Student: The target is a BON domain-containing protein from a Planctomycetota bacterium: MENPSHLRHELENRIRTHTGRRIRDLAIELRPERVVLRGHTSTYYLKQLAQHGVREILPHVSLENAIIVEGQASLAG

The starting antibody Fv, numbered sequentially along each chain, is: VH: QVQLVQSGAEVKKPGASVKVSCKASGYTFTSALVHWVRQAPGQGLEWMGEILISSGSTNYNEKFNTRVTMTRDTSTSTVYMELSSLRSEDTAVYYCVLIYHDDDVPGLTYWGQGTTVTVSS VL: DIQLTQSPSFLSASVGDRVTITCSASTSDGDIEWYQQKPGKAPKLLIYTASKLQSGVPSRFSGSGSGTEFTLTISSLQPEDFATYYCHQLSADSSTFGQGTKLEIK

How does it sit?

Tutor: All structures here, and all verdicts on binding, are computed rather than measured. Heavy-chain Leu33 lies against the target helix bearing Tyr45, Gln48, Leu49 and His52, and heavy-chain Glu50 hydrogen-bonds to target Gln48 and His52. Aspartates in CDR-H3 pair with target Arg22, while the light chain meets target Tyr44, Tyr45, Lys47 and Gln51.

Student: What happens with heavy-chain tyrosine 100 to arginine and light-chain glycine 30 to serine?

Tutor: Tyr100, in CDR-H3, rests on target Tyr45; Gly30, in CDR-L1, grazes target Tyr44. Predicted affinity falls sharply, and no reliable pose emerges. A positive charge may be unwelcome there, or the light-chain loop may need glycine's flexibility.

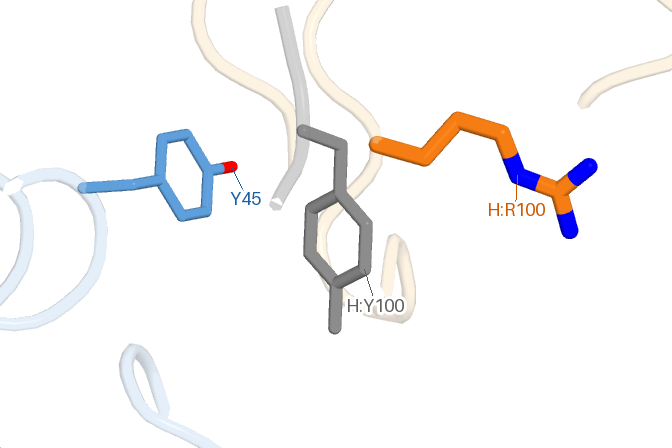
Heavy-chain tyrosine 100 to arginine, overlaid on the earlier pose near target Tyr45, with the old side chain gray, the new orange and the target blue. Throughout, dashed lines are the polar contacts of just the one model drawn; some don't hold up in repeat predictions, and the text doesn't count them.

Student: And light-chain isoleucine 32 to leucine with alanine 50 to serine?

Tutor: Neither original residue steadily touches the target. The variant underperforms in silico, and its placement is uncertain. Contacts don't explain this.

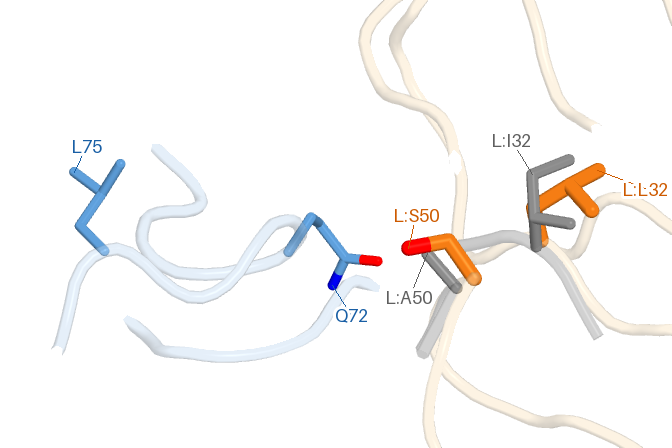
Light-chain isoleucine 32 to leucine and alanine 50 to serine, with target Gln72 and Leu75.

Student: What about heavy-chain asparagine 59 to aspartate and light-chain leucine 90 to aspartate?

Tutor: Asn59 skims target His52, and Leu90, in CDR-L3, sits against target Tyr45. Predicted affinity is lower, with no dependable pose. Replacing a hydrophobic contact with a charge that prefers water is a plausible cause.

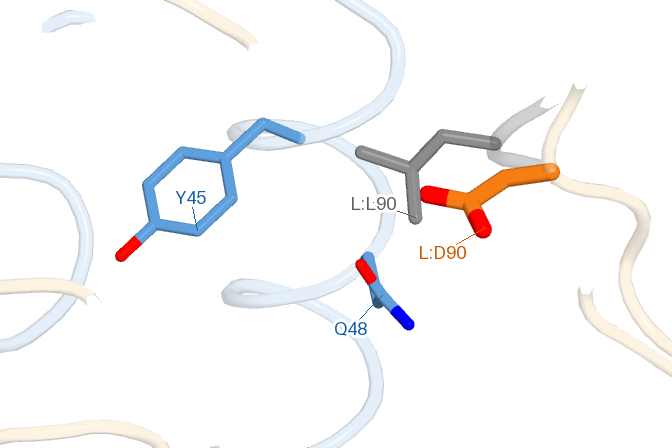
Light-chain leucine 90 to aspartate, overlaid on the earlier pose near target Tyr45 and Gln48.

Student: How about heavy-chain aspartate 104 to serine with light-chain serine 51 to tyrosine?

Tutor: Asp104 forms a salt bridge with target Arg22; Ser51 has no regular partner. Predicted affinity is essentially unchanged, and the starting design stays. Neither new residue holds a contact, so that bridge seems dispensable, perhaps because heavy-chain Asp102 also pairs with the arginine.

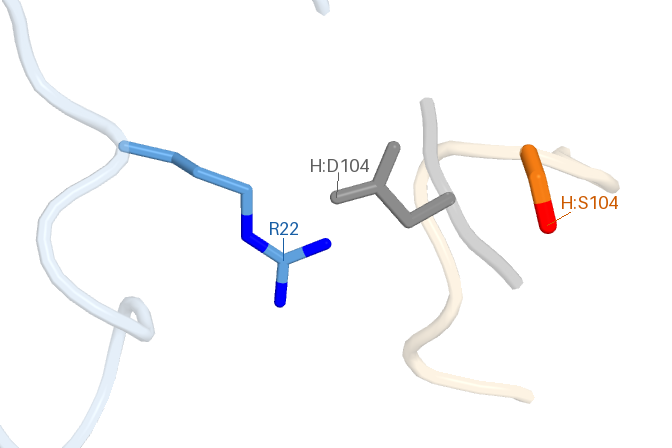
Heavy-chain aspartate 104 to serine, with target Arg22.

Student: And heavy-chain serine 57 to proline with light-chain aspartate 29 to glutamine?

Tutor: Ser57, in CDR-H2, hydrogen-bonds to target His52, and Asp29 to target Tyr44. The pair is predicted to diminish binding, and the pose is unresolved. Proline has no hydroxyl and constrains the backbone, while glutamine changes reach and charge, so either bond could suffer.

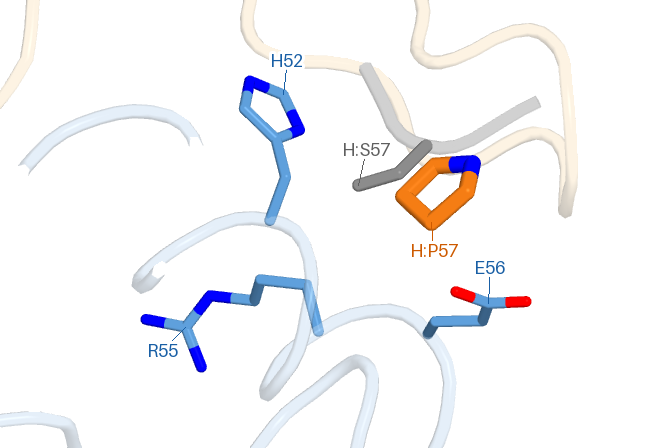
Heavy-chain serine 57 to proline, overlaid on the earlier pose near target His52, Arg55 and Glu56.

Student: What of heavy-chain serine 31 to glycine and isoleucine 99 to phenylalanine?

Tutor: Ser31, in CDR-H1, hydrogen-bonds to target His18, and Ile99's backbone to target Tyr45. This variant outperforms the start in silico and becomes the best design so far. Gly31 only brushes target Tyr45 and Phe99 has no stable contact, so the contacts leave the gain unexplained.

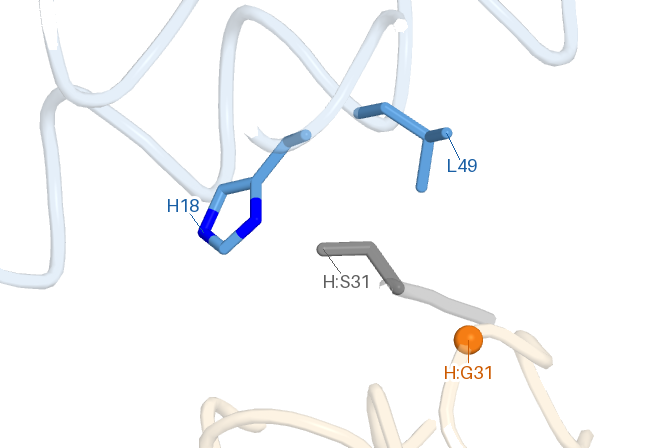
Heavy-chain serine 31 to glycine, with target His18 and Leu49.

Student: From there, heavy-chain histidine 101 to aspartate and aspartate 103 to tyrosine?

Tutor: Both make glancing contacts, His101 with target Tyr45 and Asp103 with target Ser42, Thr43 and Gln72. Predicted affinity falls. Tyr103 bonds to the backbone of target His18 and covers target Thr19, Gly20, Arg22 and Leu46, but CDR-H2 and CDR-L1 lose contacts. Asp101 still hardly engages, and its charge may sit poorly beside an aromatic ring.

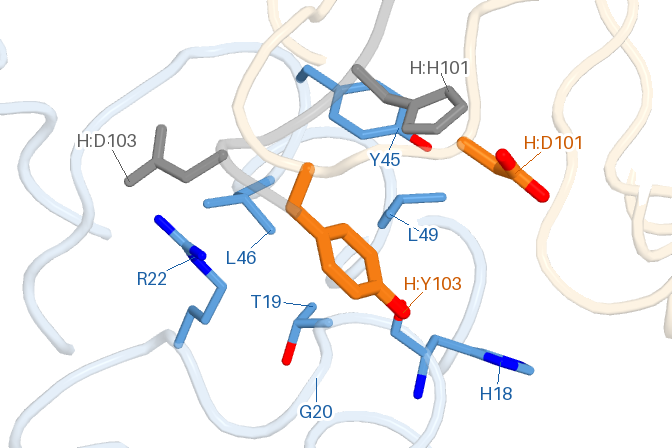
Heavy-chain histidine 101 to aspartate and aspartate 103 to tyrosine, overlaid near target His18, Arg22, Tyr45 and Leu46.

Student: And heavy-chain glycine 31 to asparagine with aspartate 103 to glycine?

Tutor: Gly31 grazes target Tyr45, and Asp103 target Ser42, Thr43 and Gln72. Predicted affinity is much lower. Asn31 bonds to target His18 and Gly103's backbone to target Arg22, but light-chain Ser91 loses its backbone bond to target Gln48. Position 31 may prefer no side chain, or glycine may loosen CDR-H3.

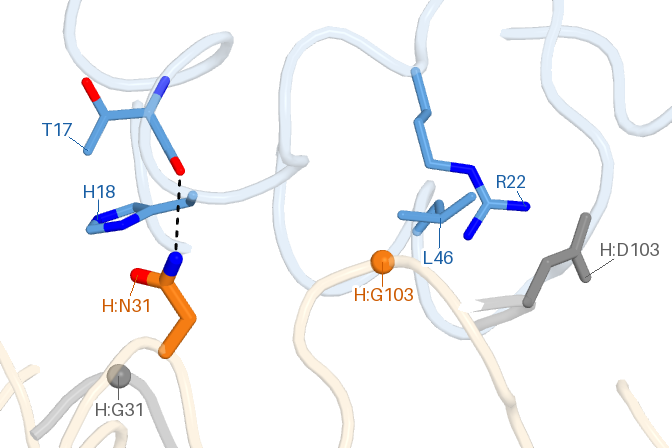
Heavy-chain glycine 31 to asparagine and aspartate 103 to glycine, overlaid near target His18 and Arg22.

Student: What about heavy-chain histidine 101 to phenylalanine and glycine 107 to isoleucine?

Tutor: His101 just reaches target Tyr45, and Gly107 has no lasting contact. The pair is predicted to boost binding, giving a new best design so far. The pose shifts: Phe101 nestles among target Thr19, Gly20, Arg22, Tyr45, Leu46 and Leu49, while Ile107 meets target Thr43 and Tyr45. Heavy-chain Phe99 and Pro106 also settle onto the target, though heavy-chain Asp104 loses its salt bridge. Burying nonpolar surface around target Tyr45 probably helps, but the two mutations can't be credited separately.

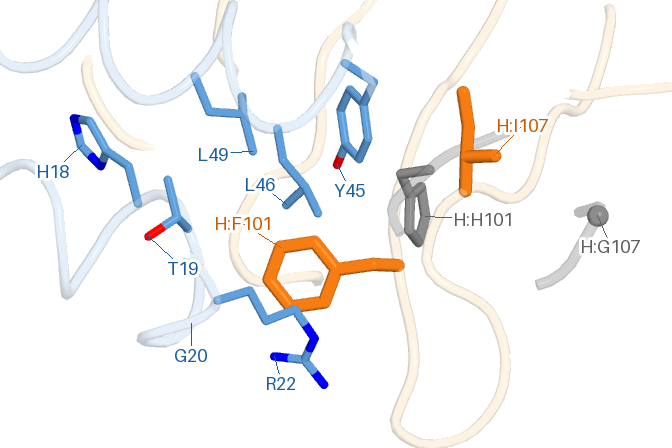
Heavy-chain histidine 101 to phenylalanine and glycine 107 to isoleucine, overlaid near target Thr19, Arg22, Tyr45, Leu46 and Leu49.

Student: On that design, heavy-chain serine 55 to leucine and serine 57 to glycine?

Tutor: Ser55 hydrogen-bonds to target Glu56, and Ser57 to target His52. The variant underperforms badly in silico. Leu55 touches target His18, His52 and Glu56, while Gly57 scarcely reaches that His52. This polar patch apparently favors hydroxyls over added bulk.

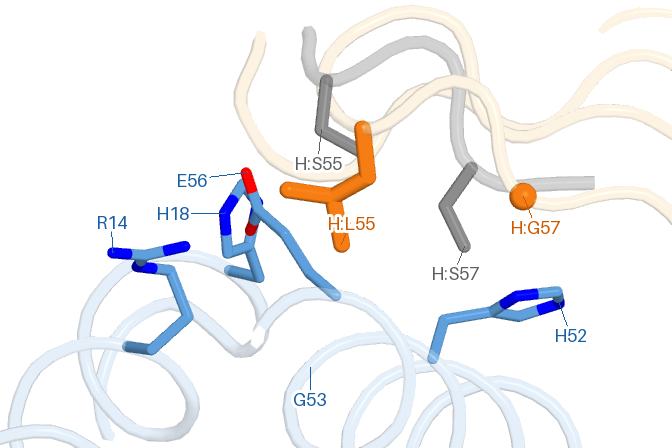
Heavy-chain serine 55 to leucine and serine 57 to glycine, with target His18, His52 and Glu56.

Student: And heavy-chain serine 55 to aspartate with light-chain threonine 49 to valine?

Tutor: Ser55 bonds to target Glu56; Thr49 lightly touches target Thr43 and Gln72. Predicted affinity falls steeply. Val49 keeps those faint contacts. Asp55 bonds to target His18 but brings negative charge beside target Glu56, so repulsion likely compounds the loss of serine's bond.

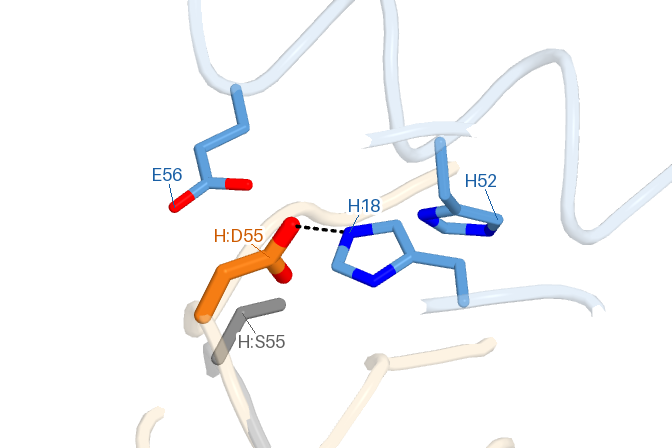
Heavy-chain serine 55 to aspartate, with target His18, His52 and Glu56.

Student: How about light-chain aspartate 31 to tyrosine and serine 91 to proline?

Tutor: Asp31 bonds to the backbone of target Tyr44 and touches target Gln72; Ser91 skims target Tyr44 and Gln48. Predicted affinity is far lower, without a trustworthy pose. Tyrosine may crowd the interface, or proline may distort CDR-L3.

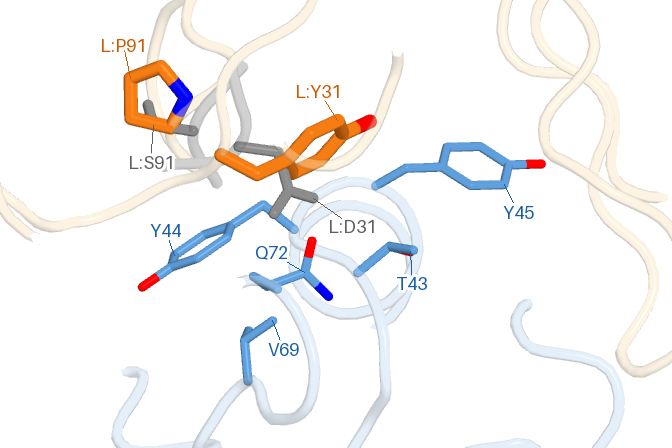
Light-chain aspartate 31 to tyrosine and serine 91 to proline, overlaid on the earlier pose near target Tyr44, Tyr45 and Gln72.

Student: What about heavy-chain glycine 31 to serine and light-chain alanine 92 to serine?

Tutor: Gly31's backbone now bonds to target Tyr45, and Ala92 leans on target Lys47. These mutations are predicted to diminish binding greatly. Both serines keep those contacts, yet heavy-chain Phe101, Asp102 and Pro106 each lose one. Perhaps a side chain at heavy-chain 31 nudges CDR-H3, though that mutation isn't isolated.

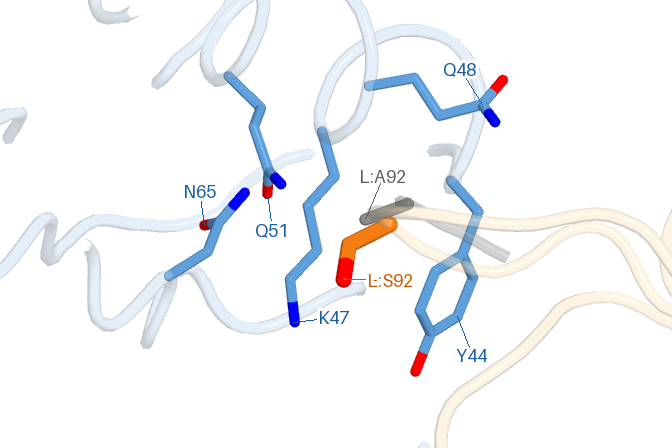
Light-chain alanine 92 to serine, with target Tyr44, Lys47 and Gln48.

Student: And heavy-chain leucine 33 to phenylalanine with leucine 52 to phenylalanine?

Tutor: Leu33 fits against target Tyr45, Gln48 and Leu49, and Leu52 against target His18. Predicted affinity falls a long way, and no convincing pose is found. The rings may be too large for spaces that leucine fills.

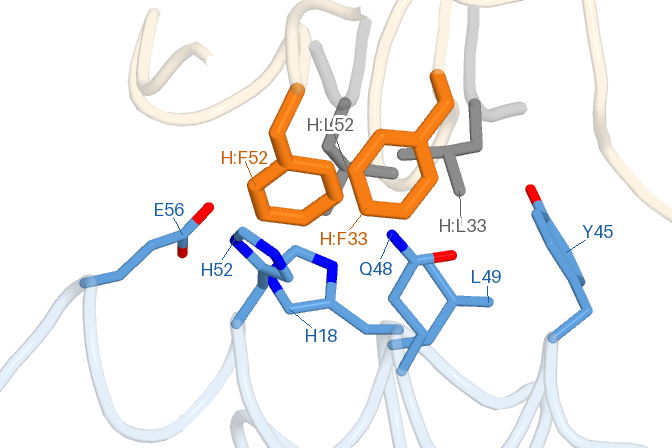
Heavy-chain leucines 33 and 52 to phenylalanine, with target His18, Tyr45, Gln48 and Leu49.

Student: What of heavy-chain proline 106 to leucine and light-chain aspartate 93 to glycine?

Tutor: Pro106 rests on target Thr43, and Asp93 hydrogen-bonds to target Gln51. The variant strongly underperforms in silico. Leu106 loses contact, Gly93 loses the bond, and heavy-chain Phe101 slips off target Thr19 and Gly20. Proline's rigidity may hold CDR-H3 in shape.

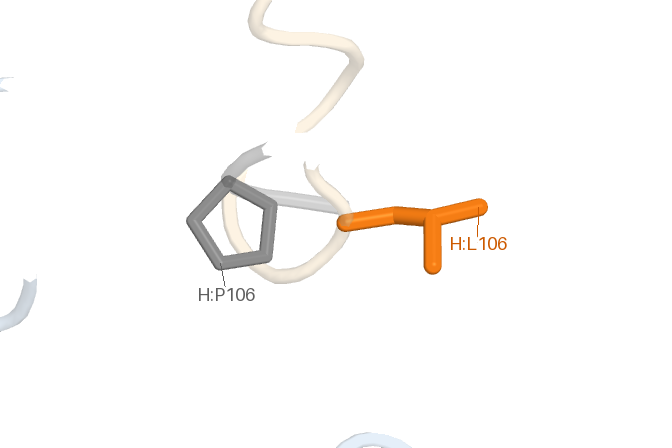
Heavy-chain proline 106 to leucine, overlaid, with no target residue near enough to draw.

Student: And heavy-chain phenylalanine 101 to valine with aspartate 103 to asparagine?

Tutor: Phe101 fills the patch between target Thr19 and Leu49, and Asp103 now forms a salt bridge with target Arg22. Predicted affinity is much lower. Val101 reaches only target Arg22 and Tyr45, and Asn103 offers that arginine just a backbone bond. Lost burial and lost charge pairing could both matter.

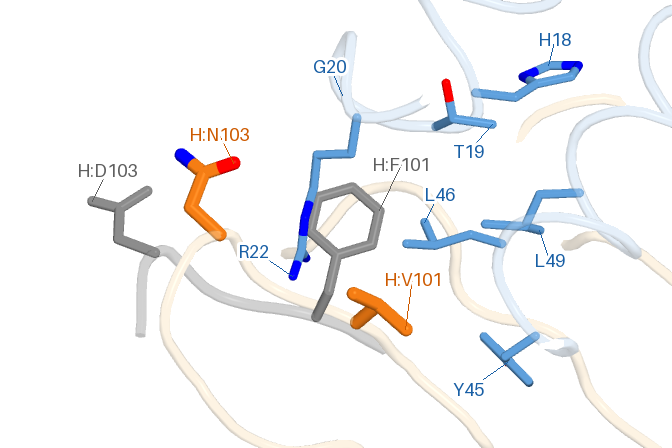
Heavy-chain phenylalanine 101 to valine and aspartate 103 to asparagine, with target Thr19, Arg22, Tyr45 and Leu46.

Student: How about heavy-chain tyrosine 100 to threonine and light-chain aspartate 31 to glycine?

Tutor: Tyr100 by now only grazes target Tyr45; Asp31 bonds to target Tyr44's backbone and touches target Gln72. Predicted affinity rises, and both mutations are kept. The new residues touch only faintly, but light-chain Ile32 gains a backbone bond to target Gln72, and light-chain Thr49 meets target Gly71. Light-chain Asp93 loses its bond to target Gln51. Trimming side chains may let the target's loop settle closer.

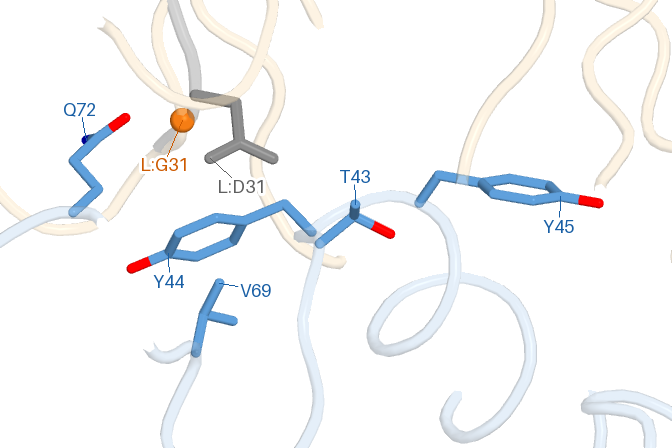
Light-chain aspartate 31 to glycine, with target Tyr44, Tyr45 and Gln72.

Student: Which design is best overall?

Tutor: That one, which has a confidently modelled interface and far outperforms the start in silico. It carries heavy-chain Gly31, Phe99, Thr100, Phe101 and Ile107, plus light-chain Gly31: VH: QVQLVQSGAEVKKPGASVKVSCKASGYTFTGALVHWVRQAPGQGLEWMGEILISSGSTNYNEKFNTRVTMTRDTSTSTVYMELSSLRSEDTAVYYCVLFTFDDDVPILTYWGQGTTVTVSS VL: DIQLTQSPSFLSASVGDRVTITCSASTSDGGIEWYQQKPGKAPKLLIYTASKLQSGVPSRFSGSGSGTEFTLTISSLQPEDFATYYCHQLSADSSTFGQGTKLEIK

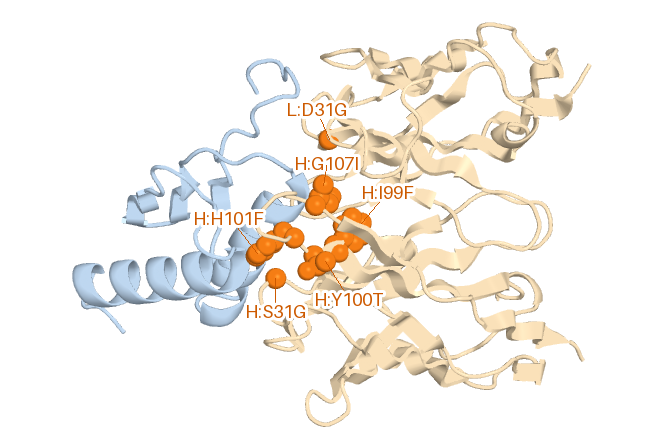
The final complex, target pale blue and binder pale orange, with side chains that differ from the start as orange spheres.

Student: So what does this target want?

Tutor: Mutations came in pairs, so single positions are inferences. The predictions favor hydrophobic side chains around target Tyr45: heavy-chain Leu33, Phe99 and Ile107, light-chain Leu90, and a large ring at heavy-chain 101 reaching target Thr19 and Leu46, with heavy-chain Pro106 alongside.

At the polar edges, they favor heavy-chain Asp103 for target Arg22, heavy-chain Glu50 for target Gln48 and His52, serines at heavy-chain 55 and 57 for target Glu56 and His52, and light-chain Asp29 for target Tyr44 and Lys47. Glycine appears to suit position 31 in both chains.

They disfavor negative charge beside target Glu56, new charges against target Tyr45, bulky rings at heavy-chain 33 and 52 together, and new prolines in the contacting loops.